The problem at this site was to cover a stretch of aromatic and aliphatic side chains while also satisfying the backbone hydrogen-bonding groups of an exposed strand. The target was a protein containing a tyrosine-specific phosphatase domain, and the binder was a 69-residue miniprotein. All structures here, and every gain, loss or tie in binding, were computed rather than measured.

Target sequence: MIQKLKALFSSNNKHKPSKGAVAHTFEYSKIDDFISIGTNACCVGHFDKKLLKEGVKADLSLDKEHIDQPFGVDYFLWIPITDHHAPTQKQLEVAVQFLDTMKCEGLAVYIHCHEGHGRAPTVAAAYYISQGKSVEEALEYIAKKRSTIHPNKKQIAALRAYEKSLKNK

Starting binder: QIIEATVDFDADGVTYRPSLSRDPDKSSSPLADDPDAPPPAGFLWRFEDDRPVEATLISPAGDEVRKPL

Folding the sequences together gives this model.
Amino acid sequence: MIQKLKALFSSNNKHKPSKGAVAHTFEYSKIDDFISIGTNACCVGHFDKKLLKEGVKADLSLDKEHIDQPFGVDYFLWIPITDHHAPTQKQLEVAVQFLDTMKCEGLAVYIHCHEGHGRAPTVAAAYYISQGKSVEEALEYIAKKRSTIHPNKKQIAALRAYEKSLKNK
Amino acid sequence: QIIEATVDFDADGVTYRPSLSRDPDKSSSPLADDPDAPPPAGFLWRFEDDRPVEATLISPAGDEVRKPL
């Protein structure tokens, strides 16, 4: 395991729930016409049909412990980040490039981790930072629609490093 | 109908083996065997007609390897 978590090693405890279990509640917040953020309960067997009808055709998961079954979307990007960990700078760059591509193609994106409180808002914030917001502005913009977000110190530090990298270009 | 795709990607001495299935018992992520392996930057799946048709590894360094399915 990789013990900490890791899907590869769940075979040693067959049939037991792991940290990657599906969240008890499916709920999400529409941040704007492009990004929605919520729990990993979107994606058991197929992608949620209400989201599909709203034009969400891309699923971006940061949940390392549980892989989605997002049948119905056009694109699924999985960036496996351990719960409570920060994304790497390369992971943020990849996520933002994907989001830019989806925006240009007119496809709305659902971003999630387990509960949508830490990893997912961090990655979403990186997108808004790439669009010109400060770290604080991006988090406030998201929090207005999803008040439960609470990225931790390491996640916020990753956002500040990302913001700085854009200013040095 | 159960749709399953499993793909091997080799990067920097690590084998990543992402998979997709409609079977809930197969939704766990089989990352690399090595617990010290760096996390990839991502796995991208493209779908056509509700079927995975392409998988891409994005290595920790950002290199992309695409495999049609």

In the starting model, the binder's fourth strand paired with the target through F43, W45 and F47, which made backbone hydrogen bonds to target W78, F76 and D74 respectively. Each step was compared with the reference, meaning the best design up to that point.

The first step was R22->S, at a binder loop residue that lay against target F71. With this mutation, the predicted association seemed to improve, and the variant became the reference. Serine kept the F71 contact, and binder L31 gained one with target P80. A long, charged side chain was apparently unnecessary beside this ring, though the contacts did not fully explain the gain.

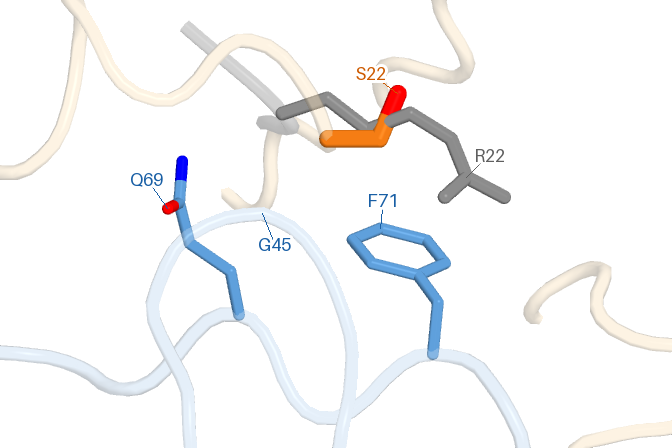
R22->S near target G45, Q69 and F71, with the old side chain in gray, the new one in orange and target residues in blue. Here and below, any dashes link polar atoms that lie close in one sampled model; only those that persist from model to model count as bonds in the text.

Next came S28->P, where the loop serine only grazed target I67. The best guess from the model was that binding was unchanged, so the reference stood. Proline did settle against I67, but this small nonpolar contact seemed insufficient alone.

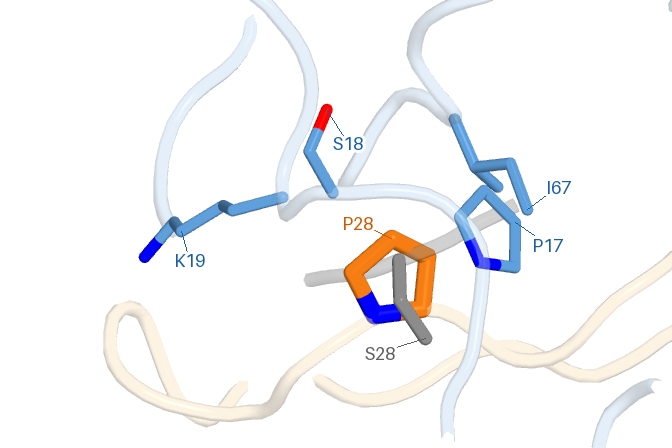
S28->P near target P17, S18, K19 and I67.

G42->A added a methyl group to the pairing strand, where glycine had brushed target L77, W78 and I79. Adding it was expected to make binding much weaker. Alanine pressed against I79, and the binder took a different pose. The strands probably approached too closely here to admit a side chain.

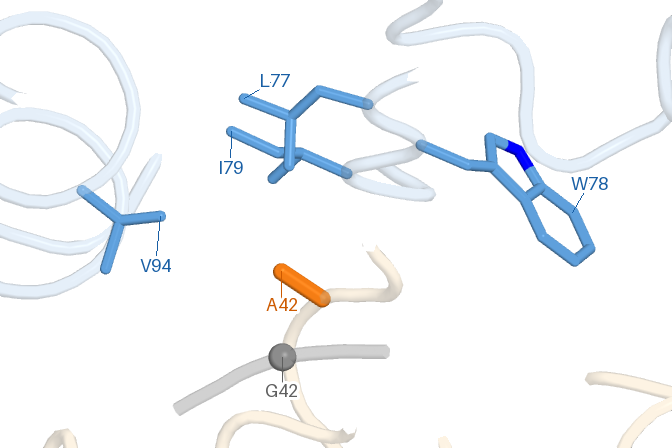
G42->A near target L77, W78, I79 and V94.

S19->T, S28->A and D63->N were tried together. Both serines had skimmed target I67, while D63 had no lasting partner. This form was predicted to grip the target about as tightly as the reference. T19 still skimmed I67, A28 grazed target G20, and N63 stayed free, as suited peripheral positions.

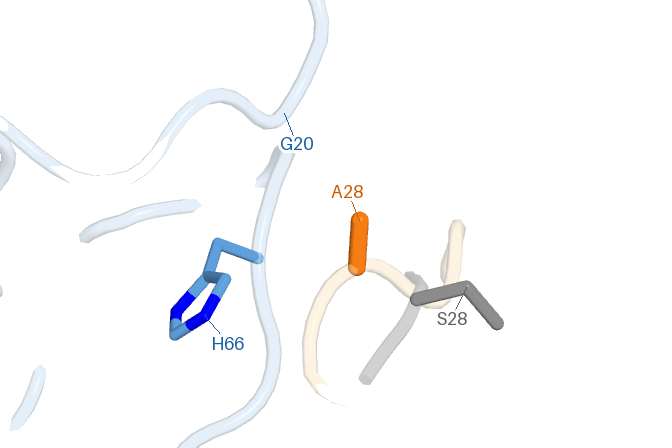
S28->A near target G20 and H66.

The next step combined F43->W, F47->K and A61->G. F43 had rested on target W78 and F47 on target F71, V73, D74 and F76, both also pairing through the backbone, while A61 had just reached target K90. With these applied, predicted binding was greatly reduced. The model could not place the binder reliably. Putting a charge in F47's largely nonpolar niche was a plausible cause, but it could not be separated from the other mutations.

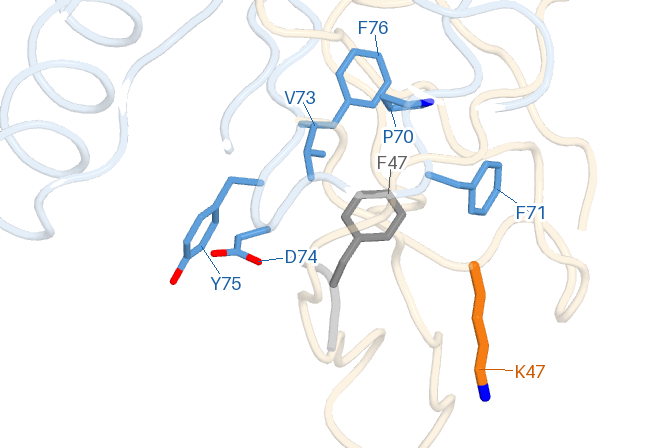
F47->K near target P70, F71, V73, D74, Y75 and F76.

A41->N, L44->W and R46->F all altered the pairing strand. On the target, A41 had touched V94, L44 had met Y75, L77 and F98, and R46 had lain along Y75. The computed effect, judged against the reference, was a large reduction. N41 met K90 instead of V94, W44 kept Y75 and F98 but lost L77, and F46 stayed on Y75. The larger residues may have fitted poorly between the target's strand and helix, despite new contacts nearby.

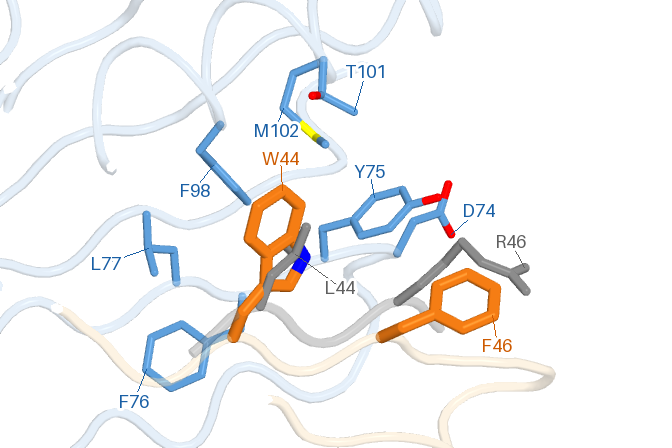
L44->W and R46->F near target Y75, L77 and F98.

S28->P returned alongside P30->Y and P39->D. S28 had grazed target I67, P30 had no regular partner, and P39 had lightly touched target P80 and Q91. With these mutations, the modelled association seemed to improve, and all three joined S22 in the new reference.

The pose shifted. P28 lay against target I67 and Q69, Y30 covered target W78, and D39 formed a salt bridge with target K64 while touching P80. Binder K26 gained a backbone hydrogen bond to Q69 and binder P52 reached F71, whereas binder L31 and P40 lost packing contacts. Since P28 alone had been neutral, the aromatic contact and the charge pair were likely contributors, though neither was isolated.

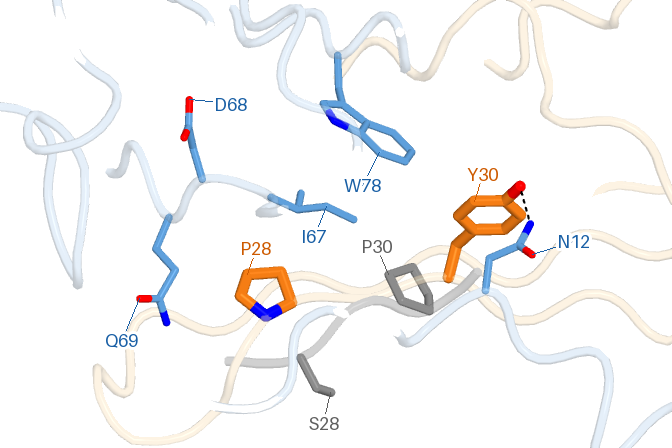
P30->Y and S28->P near target I67, Q69 and W78.

S22->N, L31->T and D34->N followed. Of the old residues, only S22 had a steady contact, with target F71. The model's guess was that binding stayed the same. N22 still met F71, T31 brushed target K14 and H15, and N34 remained free. Position 22 seemed to accept another small polar residue, and binder F47 lost its contact with target F76 at no evident net cost.

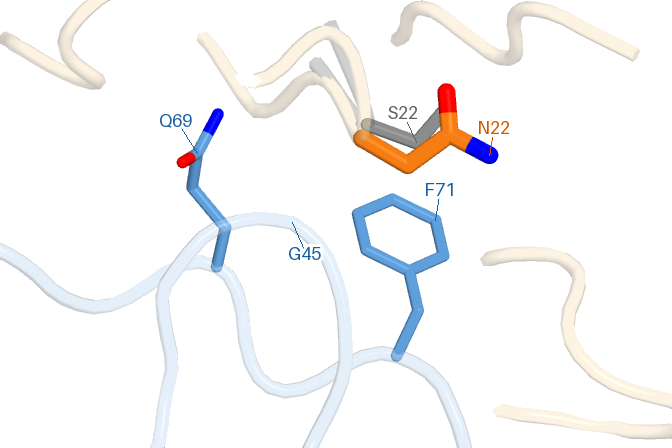
S22->N near target G45, Q69 and F71.

D34->S, D39->E and P40->A involved an unengaged aspartate, the partner of target K64, and a proline at the fringe of target P80. Adding them was predicted to make binding weaker. E39 kept the salt bridge but no longer lay against P80, while S34 and A40 gained nothing. The longer acid or the missing proline may have loosened the loop, so keeping the charge was apparently not enough.

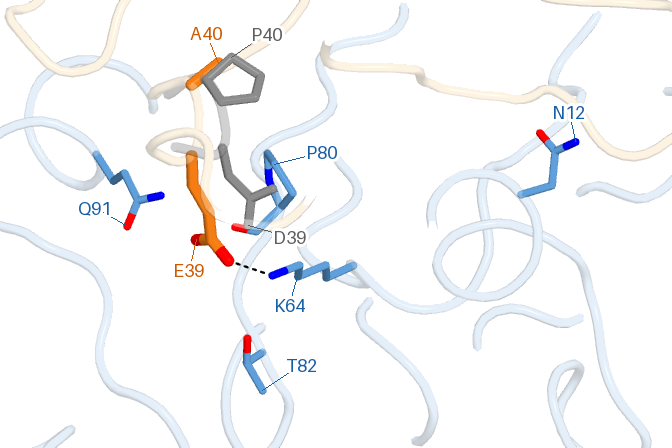
D39->E and P40->A near target K64, P80 and Q91.

G62->A changed a glycine in the binder's sixth strand that had only skimmed target K90. The alanine form was expected to grip just as tightly. It now leaned on K90, and binder P35 reached target N12, while D39 slipped off P80. Unlike position 42, this glycine seemed to have room for a methyl group.

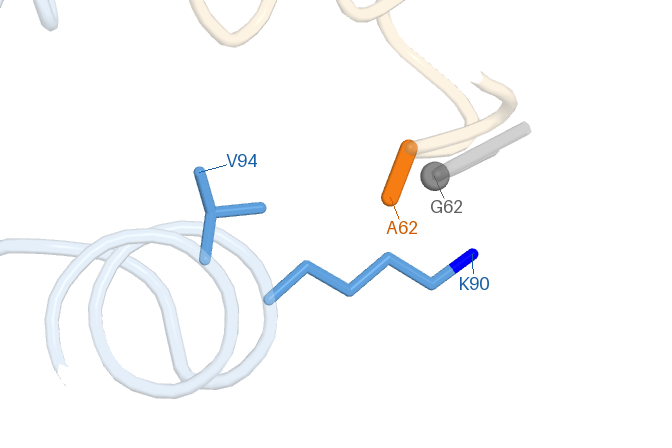
G62->A near target K90 and V94.

I3->M, P35->V and G42->E came next. I3 had rested on target F71, P35 had no stable contact, and G42 had sat lightly by target W78, I79 and P80. With these applied, binding in the model was presumably reduced. M3 kept F71 and V35 stayed free. E42 met target I79 and V94 and formed a salt bridge with K90, but the pose shifted and D39 lost both K64 and P80. As with alanine, a side chain at 42 appeared to displace the binder.

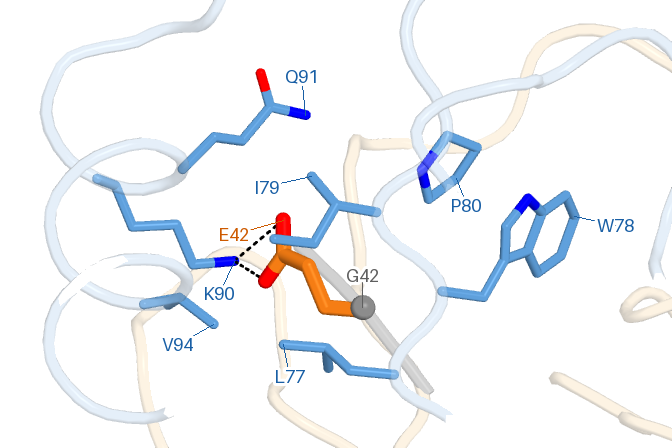
G42->E near target I79, K90 and V94.

L31->S and A32->S changed residues without steady partners, and the accompanying D50->G removed a hydrogen bond to the backbone of target G72. Their predicted effect against the reference was neutral. S31 brushed the target's N-terminal segment, S32 made a backbone hydrogen bond to target N12, and G50 grazed F71. The G72 bond was probably either dispensable or compensated.

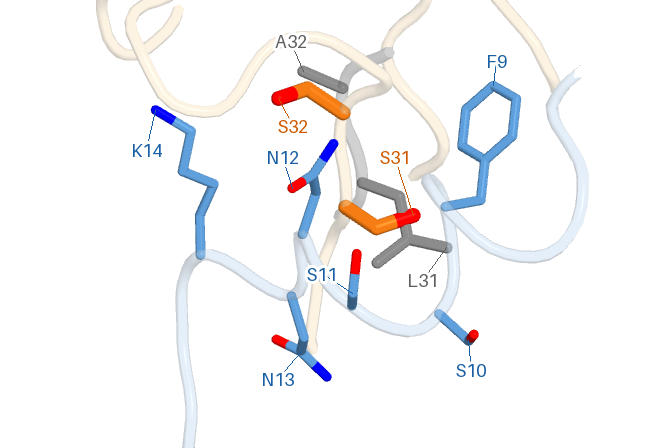
L31->S and A32->S near target F9, N12, N13 and K14.

Y30->W, A32->L and F47->Y enlarged the residue over target W78, an unengaged alanine, and the ring beside target F71, V73, D74 and F76. With them, the computed association seemed to deteriorate. W30 kept W78 and added target H15, which L32 also grazed. Y47 retained its backbone pairing, but both it and binder L20 lost F76. The hydroxyl may have suited this niche poorly, though the added bulk elsewhere could also have been responsible.

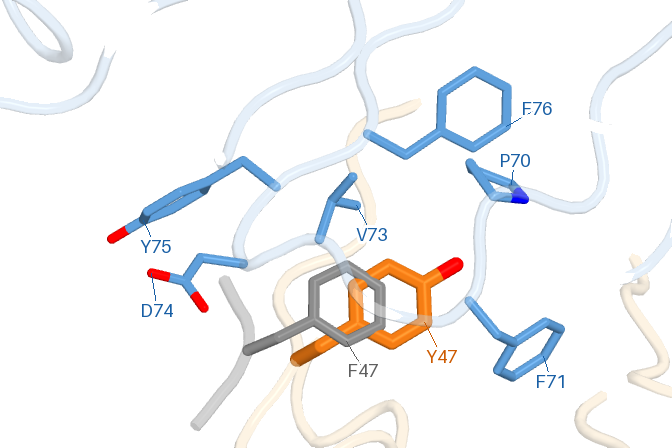
F47->Y near target F71, V73, D74 and F76.

D50->M, on its own, replaced the loop aspartate bonded to target G72. The computational guess was that it left binding unchanged. Methionine traded the hydrogen bond for contact with target F71. Together with the glycine variant, this suggested a permissive position.

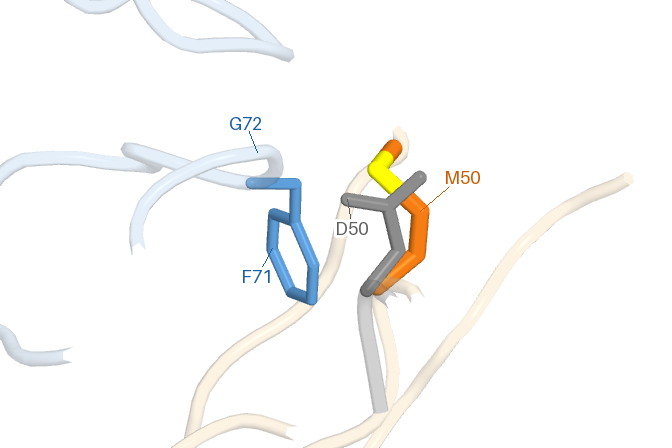
D50->M near target F71 and G72.

S22->F, P24->H and L44->T were then combined. On the target, S22 had touched F71, P24 had skimmed V44 and Q69, and L44 had spanned Y75, L77 and F98. Adding these was expected to make binding far weaker. F22 kept F71 and made a backbone hydrogen bond to Q69, and H24 met V44, but T44 held only L77. Binder K26 and P28 also lost Q69, and I3 lost F71. Threonine was probably too short and polar for leucine's place, although the loop mutations may have shared the cost.

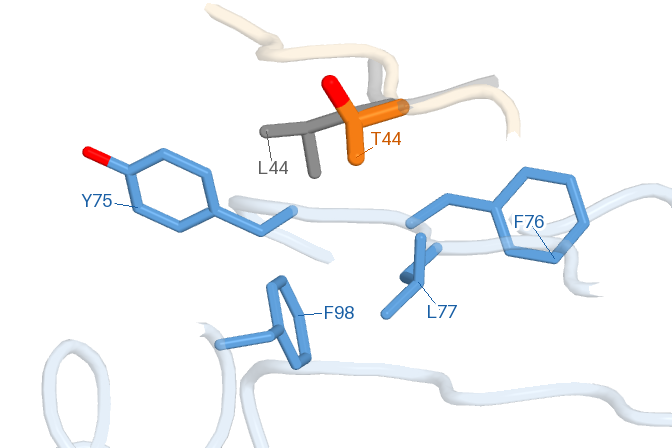
L44->T near target Y75, F76, L77 and F98.

A61->I enlarged a loop residue at the edge of target K90. The isoleucine form was predicted to grip as tightly as the reference. It still only grazed K90, so the extra carbons likely went unused, and a new backbone bond between binder A32 and target N12 brought no clear benefit.

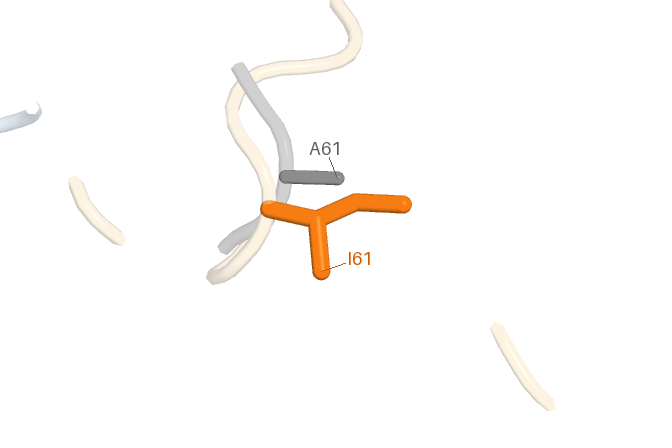
A61->I, with no target residue close enough to be drawn.

A41->F altered a strand residue lying loosely near target W78, I79, P80, K90, Q91 and V94. With it applied, modelled binding was reduced. The ring pressed on helix residues K90, Q91 and V94, while binder L20 moved from target F76 to F71 and D39 lost P80. The bulk probably disturbed the fit further along the interface.

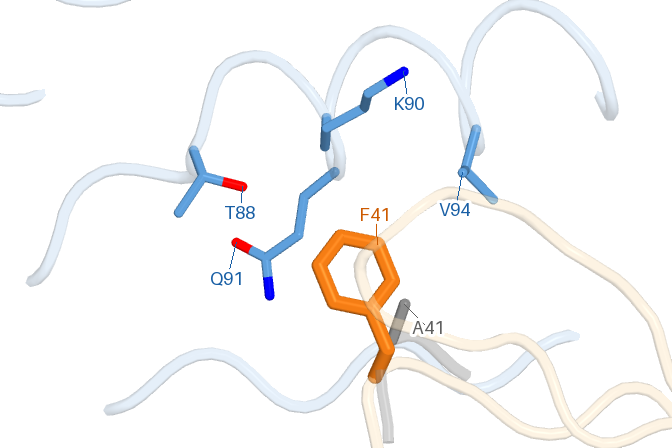
A41->F near target T88, K90, Q91 and V94.

The best design overall carried R22->S, S28->P, P30->Y and P39->D. It was predicted to bind far better than the start, with a confidently modelled interface.

Final binder: QIIEATVDFDADGVTYRPSLSSDPDKSPSYLADDPDAPDPAGFLWRFEDDRPVEATLISPAGDEVRKPL

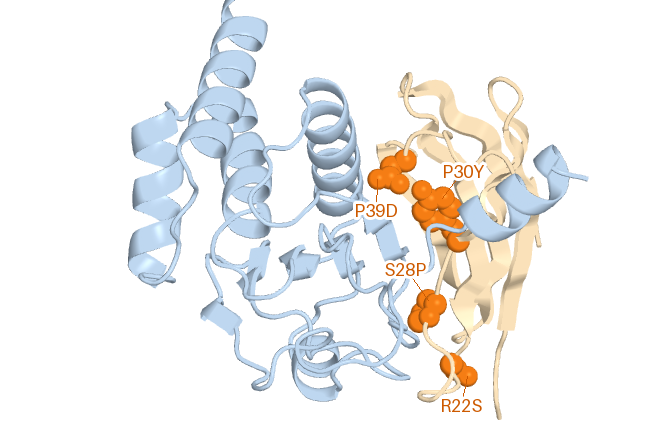
The whole final complex, with the target in pale blue, the binder in pale orange and side chains that differ from the start as orange spheres.

For this target, the predictions favored a binder strand paired with target D74, F76 and W78 through F47, W45 and F43. They favored phenylalanine at 47 beside target F71 and V73, leucine at 44 across target Y75, L77 and F98, glycine at 42 and a small residue at 41. Around that strand, the preferred design had a small polar residue at 22 by target F71, backbone hydrogen bonds to target Q69, and the jointly introduced P28, Y30 and D39 facing target I67, W78 and K64. Binder positions 50, 61 and 62 tolerated change without predicted gain. The things to avoid were a side chain at 42, bulk at 41 and, on evidence from combined mutations only, bulkier or more polar replacements at 44 and 47.